# Designing a minibinder for polynucleotide kinase

The target was polynucleotide kinase from Methylobacteriaceae.

Target sequence: MSAPVLFLDIDGVLNSRECWASLRGQRHKIDRAKVALLNEVIAATGCRLVVSSTWRKGIGQGKGGCRHILRDYGLKARFRRDWRTPEFSTDDPAAPVRGTEIADWLSRNGSPSYAIVDDDGDMLPEQMPRFVQTSFEHGLTREHADRLIALLARTAPTPSTTTARGDGT

Starting binder: MIEYRVFPASPDLPEDLSALAPEARAALEARVERIAALPPTPEWRVIRVRFVAPDGTVYDFEVKQDPDGDVRVKVYVYRA

Backbone model:
């Protein structure tokens, strides 16, 4: 069984309005505390990353692209060999929704178990159960990381709470 | 009024639209407002508008409209 995949957005996930002022003067607007949360998800699940962010389109130098920047800010991850969702020309006035780009990647890469983290909700209906939506205001939080770990956990059934309320009486 | 979320790729790049020449900014905002006024559909709409300033700075506008008609505009700012 192949490792699960996390489709990673960056803006509104690894940065946020809340932290924007504290990131002033940094070469790239990446919050190291949020990268540390993401590293916890990766360590707990063994997931591989695929970048779905606009950063995949040429932010960063060389063939490593934005992956070098993320590692400079503390990311401890392995990426899939096909590490980016598909992109189209930046001169194209129309674009597919994010969920369509993710679905195309999945169809070409063996449809592994996956999760999505993004502050925008333009996902396909079948992707919604695998989607953890952040907000631009706060970005990635502990609660989001916990939900990603649960989604990316291998073979785990949905946990059921066996505690009935009667015990509390 | 449309909120523009601006994402500079580095600290020497603009953090808002004020660095644009006034005529260019007005034209770009007018185009974004026309896109935002389109009737919503059952699916999300995504339209991208790219502007290259005279100094080579790129402003990539990503305009997303959800099925309820709410619009989110992200502006990615980078040097080509």
């Amino acid at each position: 069984m192949s490792a699960p995949v996390l489709f990673l957005d960056i803006d509104g996930v690894l940065n946020s309005r809340e932290c924007w002022a504290s990131l002033r003067g940094q070469r790239h607007k990446i919050d190291r505390a949020k990268v540390a949360l993401l590293n916890e998800v990766i360590a707990a699940t063994g997931c591989r990353l695929v970048v779905s962010s606009t950063w995949r389109k040429g932010i960063g130098q060389g063939k490593g692209g934005c992956r070098h920047i993320l590692r400079d800010y503390g990311l401890k991850a392995r990426f899939r060999r096909d590490w980016r969702t598909p992109e189209f020309s930046t001169d194209d006035p129309a674009a597919p929704v994010r969920g369509t780009e993710i679905a195309d990647w999945l169809s070409r890469n063996g449809s592994p178990s996956y999760a999505i983290v993004d502050d925008d909700g333009d996902m396909l209906p079948e992707q919604m159960p695998r989607f953890v939506q952040t907000s631009f205001e706060h970005g990635l939080t502990r609660e989001h990381a916990d939900r990603l770990i649960a989604l990316l956990a291998r073979t785990a059934p949905t946990p059921s709470t066996t505690t009935a309320r009667g015990d509390g009486t | 009024m449309i909120e523009y979320r601006v994402f500079p790729a580095s600290p020497d790049l603009p953090e808002d639209l004020s660095a644009l020449a006034p005529e260019a900014r007005a034209a770009l905002e007018a185009r974004v407002e026309r896109i935002a006024a389109l009737p919503p559909t059952p699916e999300w709409r995504v339209i991208r508008v790219r502007f290259v300033a005279p100094d080579g700075t790129v402003y990539d506008f990503e305009v997303k409209q959800d099925p309820d008609g709410d619009v989110r505009v992200k502006v990615y700012v980078y040097r080509a």

All structures and binding outcomes here were computed, not measured.

## Facing the target's Asp120

The first step mutated binder Arg72 to Tyr in strand 4, where the arginine grazed target Asp120. The prediction marked this as probably a far worse binder. Tyr72 found no steady partner and the pose shifted, costing binder Glu3 its salt bridge to target Arg17. Positive charge may have helped position this strand.

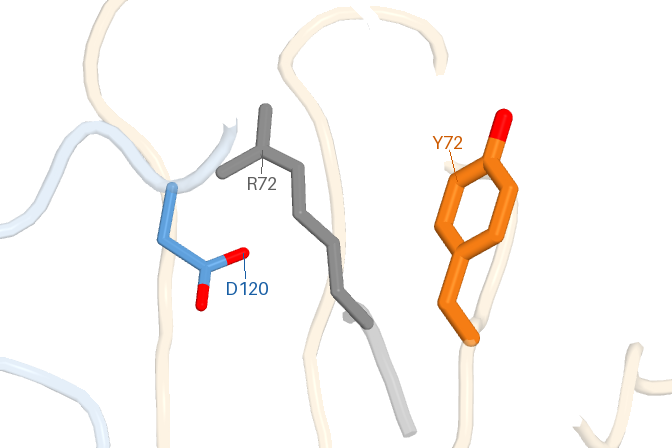
Arg72 to Tyr near target Asp120, with the old side chain gray, the new one orange and target residues blue. Each close-up shows one of several predicted models, with close polar atoms joined by dashes; the description keeps to bonds found in a majority of the models.

Next came Lys64 to Asp in strand 3. The lysine had formed salt bridges with target Asp120 and Asp122, despite lying near target Arg98. Predicted binding after this mutation was much weaker. The model could not place the binder reliably, plausibly because an acid now faced two acids.

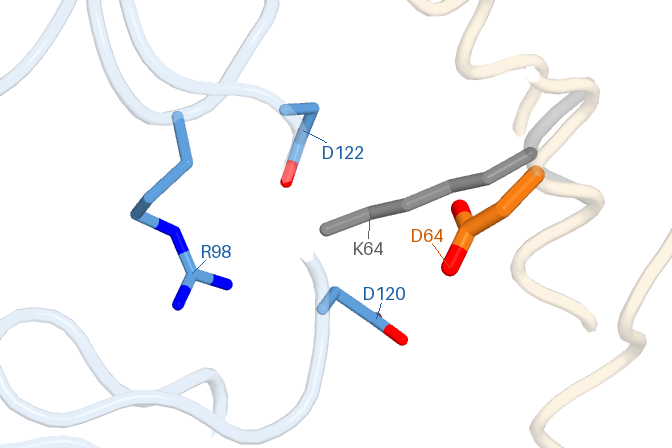
Lys64 to Asp, overlaid on the earlier pose, with target Arg98, Asp120 and Asp122.

Arg50 to Tyr was paired with Lys74 to His. Arg50 had no lasting contact, while Lys74 bridged target Asp119 and Asp120. In this variant, modelled recognition was far poorer than in the running best, still the starting design. No dependable pose emerged. Mostly uncharged histidine would replace those bridges poorly, although neither mutation was tested alone.

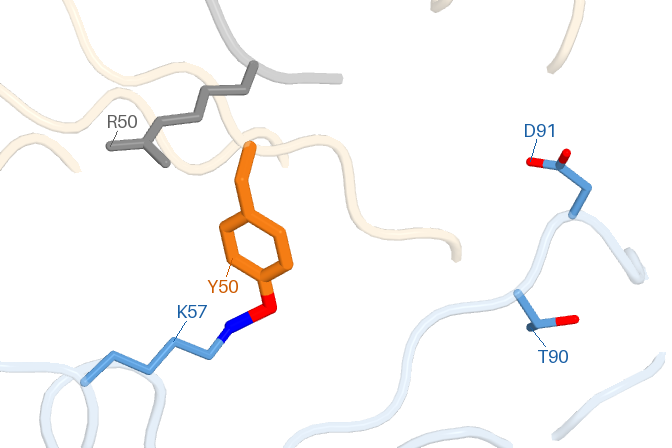
Arg50 to Tyr with target Lys57, Thr90 and Asp91.

## Around the target's Lys57 and Pro96

The next step combined Arg48 to Glu in strand 2 with Tyr78 to Arg in strand 4. Arg48 had sat near the like charges of target Lys57 and Arg98, and Tyr78 had no steady partner. For this pair, the model expected binding to rise sharply, and both were carried forward. Glu48 formed a salt bridge with Lys57 and a backbone hydrogen bond with target Thr90, though it lay near target Glu101. Arg78 rested against Lys57 and hydrogen-bonded to its backbone. Turning repulsion into attraction probably helped, but the step did not separate the two mutations.

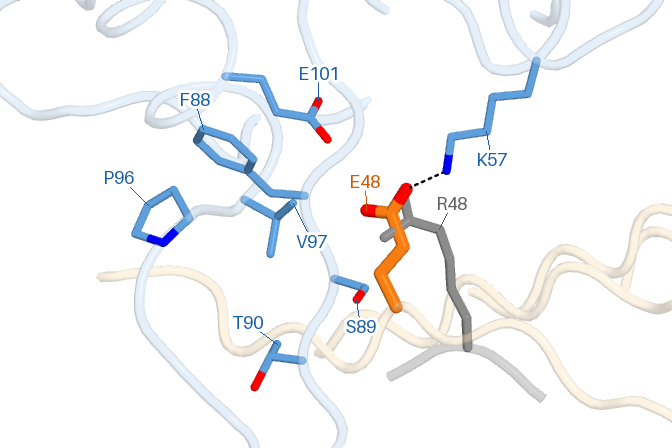
Arg48 to Glu with target Lys57, Thr90, Val97 and Glu101.

Glu43 to Gln changed a binder loop residue that brushed target Ala95, Pro96 and Pro125. It was predicted to be probably neutral and was not kept. Gln43 settled against both prolines, while binder Arg78 eased away from target Lys57. The charge at 43 seemed to matter little.

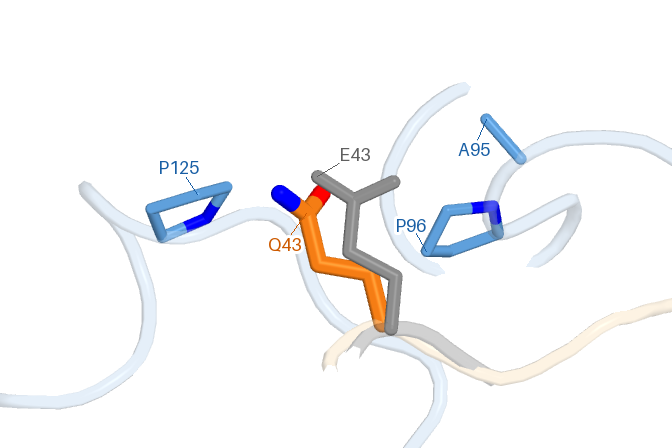
Glu43 to Gln with target Ala95, Pro96 and Pro125.

Lys64 to His and Arg78 to Glu together altered the binder's links to target Asp120, Asp122 and Lys57. Computed binding afterwards was much weaker, with no trustworthy pose. Losing the lysine's salt bridges could explain this, though Glu78 may have contributed.

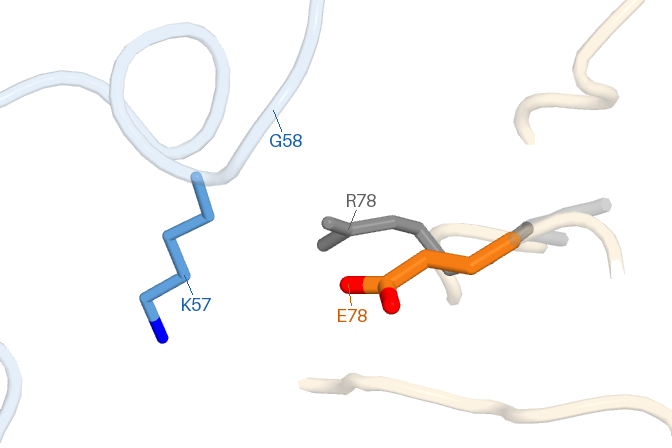
Arg78 to Glu, overlaid on the earlier pose, with target Lys57 and Gly58.

## Helix 1 and the binder's sheet

Arg31 to Gln replaced a helix residue that formed a salt bridge with target Asp91. Predicted recognition in this variant was poorer than in the running best. Gln31 made no stable contact, and binder Arg34 also lost its bridge to Asp91, suggesting that the two arginines held that aspartate together.

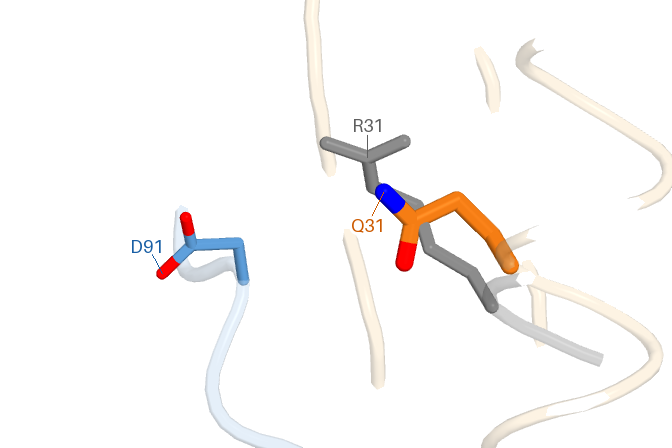
Arg31 to Gln with target Asp91.

Lys74 to Arg changed the binder residue bridging target Asp119 and Asp120. Here the model expected binding to hold, and the lysine stayed. Arg74 bridged only Asp119, and binder Glu3 and Arg5 lost salt bridges, but keeping the positive charge apparently sufficed.

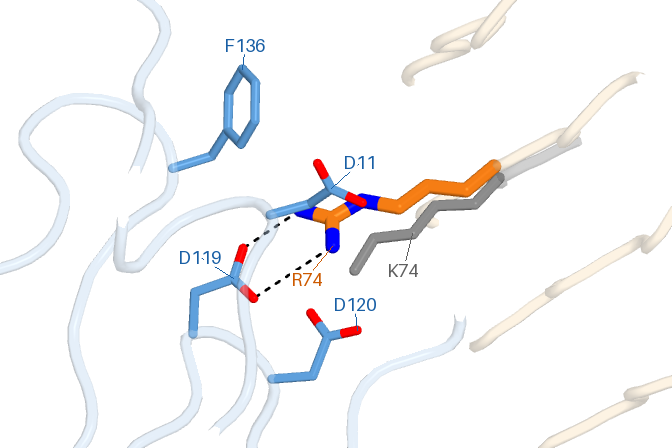
Lys74 to Arg with target Asp11, Asp119, Asp120 and Phe136.

Leu38 to Trp came with Tyr76 to Thr. Leu38 had leaned on target Pro93, while Tyr76 hydrogen-bonded to target Asp11 and lay against Thr54. The model marked the pair as probably a far worse binder and left its position uncertain. Threonine may have been too short to reach Asp11, or tryptophan too bulky.

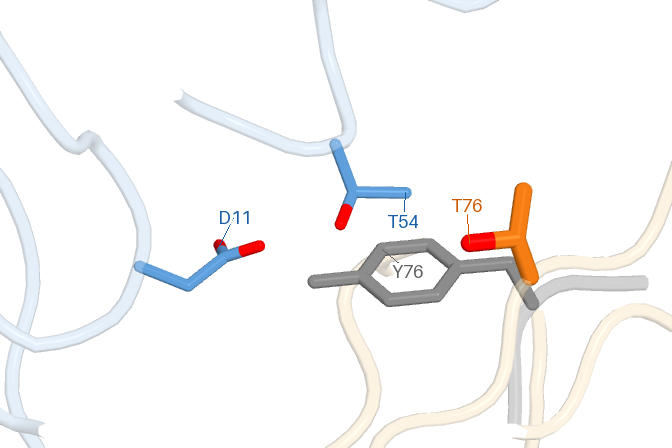
Tyr76 to Thr, overlaid on the earlier pose, with target Asp11 and Thr54.

Glu43 to Leu, at a light contact with target Pro96 and Pro125, accompanied Lys64 to Met, at the bridges to Asp120 and Asp122. Predicted binding after these mutations was much weaker, and no convincing complex formed. Methionine has roughly lysine's length without its charge, which suggested that the charge mattered, though Leu43 could share the blame.

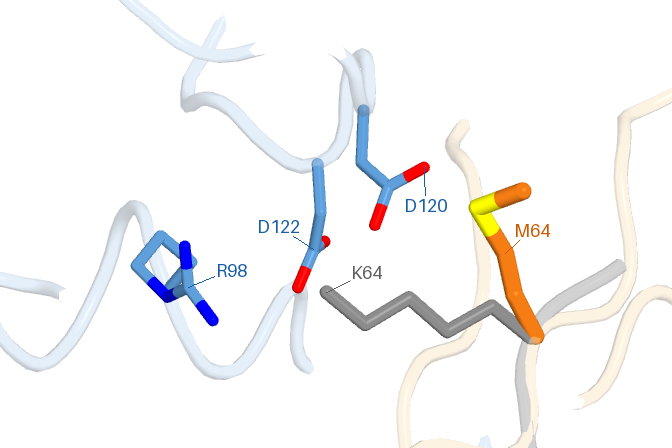
Lys64 to Met with target Arg98, Asp120 and Asp122.

Arg31 to Leu revisited the binder's salt bridge to target Asp91. This variant's modelled recognition fell below that of the running best. Leu31 found no lasting partner, binder Arg34 again released Asp91, and binder Ile35 left target Pro93, despite new contacts elsewhere. Polar and nonpolar replacements had fared alike, pointing to the missing charge.

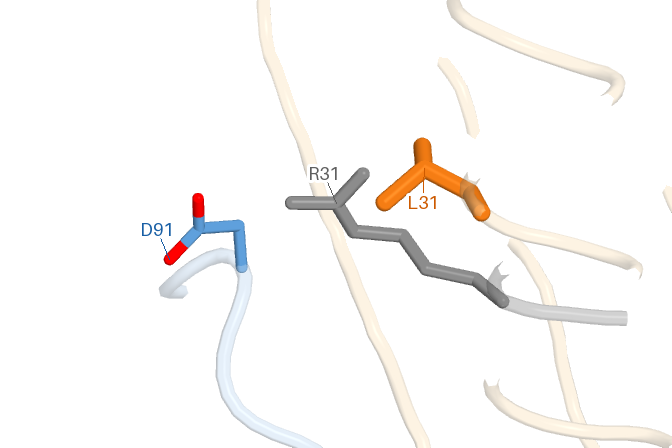
Arg31 to Leu with target Asp91.

Tyr76 to Lys, made alone, replaced the binder ring that met target Asp11 and Thr54. The model expected binding to fall steeply and offered no reliable pose. Although lysine could in principle pair with Asp11, the site seemed to need tyrosine's rigid ring and well-placed hydroxyl.

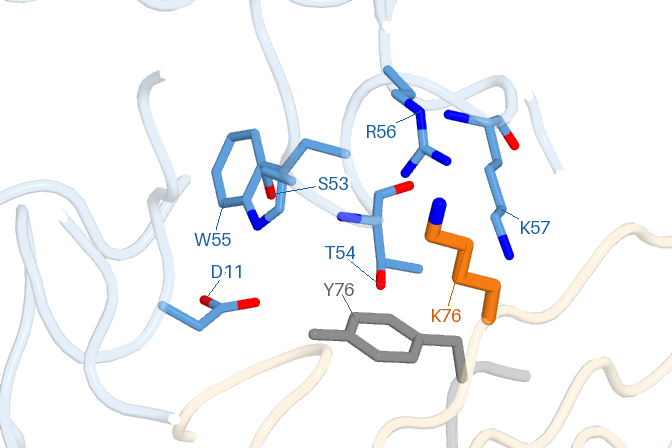
Tyr76 to Lys, overlaid on the earlier pose, with target Asp11, Thr54 and Lys57.

## Strand 2 and its surroundings

Val46 to Ala shortened a binder residue that touched target Val97 and Asp122 and shared a backbone hydrogen bond with Ala94. It was predicted to be probably a better binder and joined the running best. Ala46 still touched Val97, but its backbone now paired with target Ala95. Binder Arg45 gained a hydrogen bond to the target's Pro93 backbone, and binder Glu43 and Glu48 reached Pro125 and Val97 respectively, while Arg78 loosened from Lys57. The smaller side chain likely let the strand sit closer to the target loop.

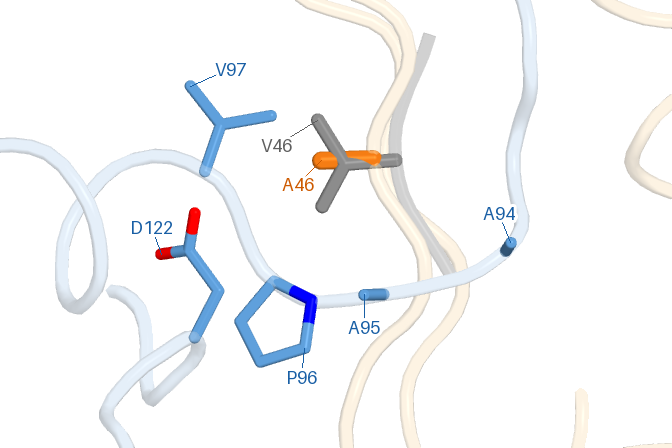
Val46 to Ala with target Ala94, Ala95, Val97 and Asp122.

Ile47 to Val trimmed the neighboring binder residue, which rested on target Asp91 and Pro93. Computed binding after this mutation was about the same, and the isoleucine stayed. Valine kept both contacts, so the extra carbon appeared dispensable.

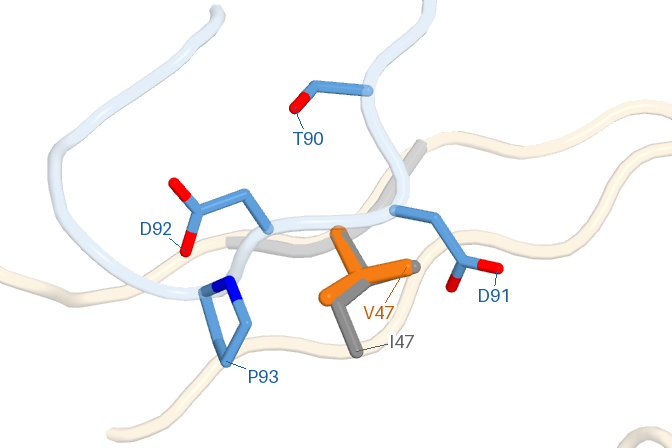
Ile47 to Val with target Asp91 and Pro93.

Leu38 to Lys and Lys64 to Ile changed the binder's contacts with target Pro93 and with Asp120 and Asp122. In this variant, predicted recognition was far poorer than in the running best, and the pose was unresolved. Either mismatch could have been responsible: a charge against proline, or a hydrocarbon against acids.

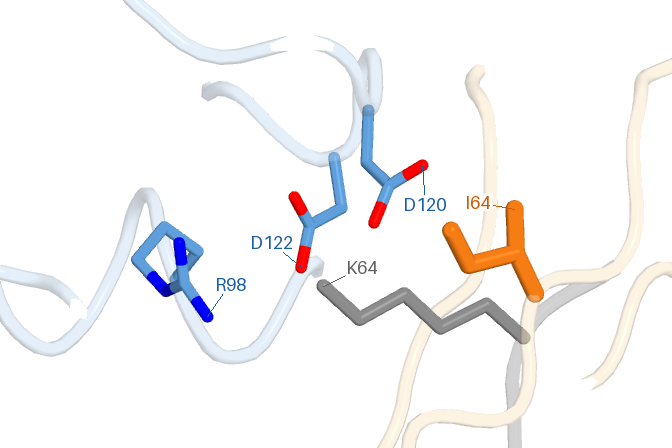
Lys64 to Ile with target Arg98, Asp120 and Asp122.

Phe7 to Lys, where the binder's ring lay against target Asp11, was combined with Lys64 to Asn, opposite Asp120 and Asp122. The model expected binding to drop sharply and could not settle on a pose. The effect of Lys7 was not isolated, but this fitted every other loss of positive charge at 64.

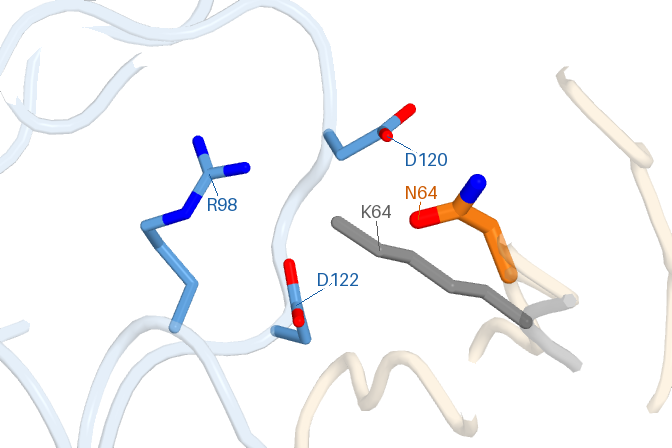
Lys64 to Asn, overlaid on the earlier pose, with target Arg98, Asp120 and Asp122.

Arg78 to Asn replaced a binder residue that by now only skimmed target Lys57. The prediction marked it as probably neutral, and the arginine stayed. Asn78 made no steady contact, hinting that Glu48 had supplied more of the earlier paired gain.

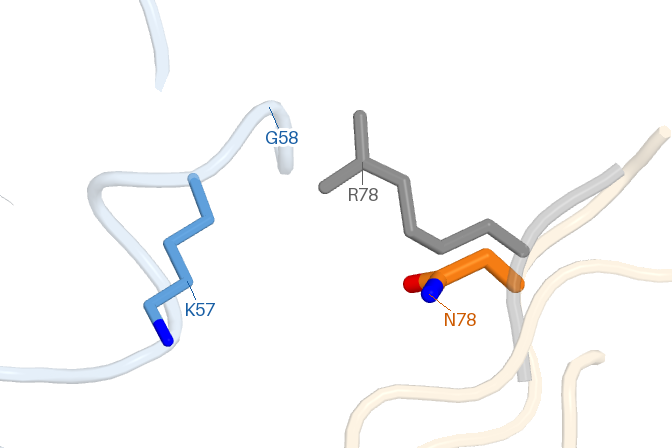
Arg78 to Asn with target Lys57 and Gly58.

Ile35 to Thr was tried with Glu48 to Tyr. Ile35 had rested on target Pro93, while Glu48 bridged Lys57 and touched Thr90 and Val97. Predicted binding after these mutations was weaker. Thr35 still met Pro93. Tyr48 kept the Thr90 backbone bond and hydrogen-bonded to target Asp122 and the Arg98 backbone, but gave up the salt bridge. That loss was a plausible cause, though binder Glu15 also left target Trp20 and neither mutation was isolated.

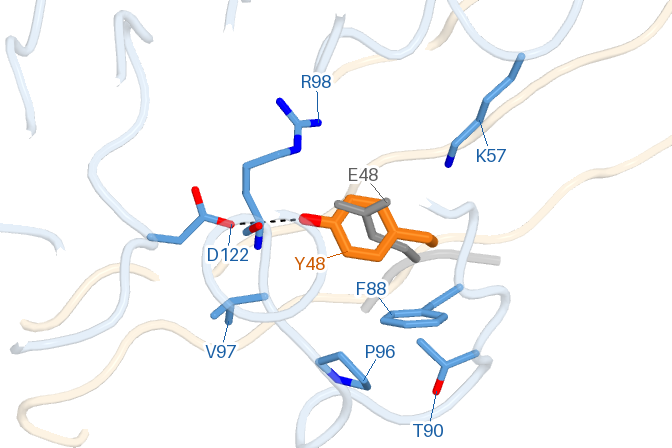
Glu48 to Tyr with target Lys57, Thr90, Arg98 and Asp122.

## The whole interface

The best design carried Val46 to Ala, Arg48 to Glu and Tyr78 to Arg, and was predicted to bind far better than the start.

Final binder: MIEYRVFPASPDLPEDLSALAPEARAALEARVERIAALPPTPEWRAIEVRFVAPDGTVYDFEVKQDPDGDVRVKVYVRRA

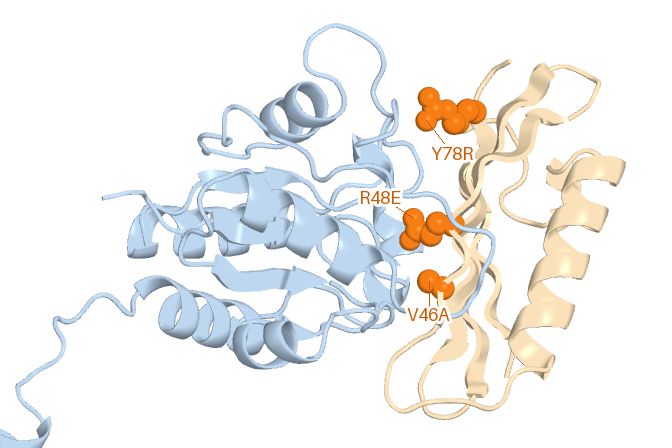
The final complex, with the target pale blue, the binder pale orange and the mutated side chains as orange spheres.

The predictions favored positive binder residues facing the target's acids: Lys64 at Asp120 and Asp122, lysine or arginine at 74 near Asp119, Arg72 near Asp120, and Arg31 with Arg34 at Asp91. They also favored Tyr76 against target Asp11 and Thr54. Along strand 2, they preferred a small residue at 46, a branched hydrophobic one at 47 beside target Pro93, and probably an acid at 48 facing Lys57. Binder positions 43 and 78 each tolerated a neutral amide.

The mutations to avoid were those that removed positive charge opposite the target's aspartates, especially at 64, or took away the ring at 76. Placing a positive side chain at 48, near target Lys57 and Arg98, also appeared unfavorable.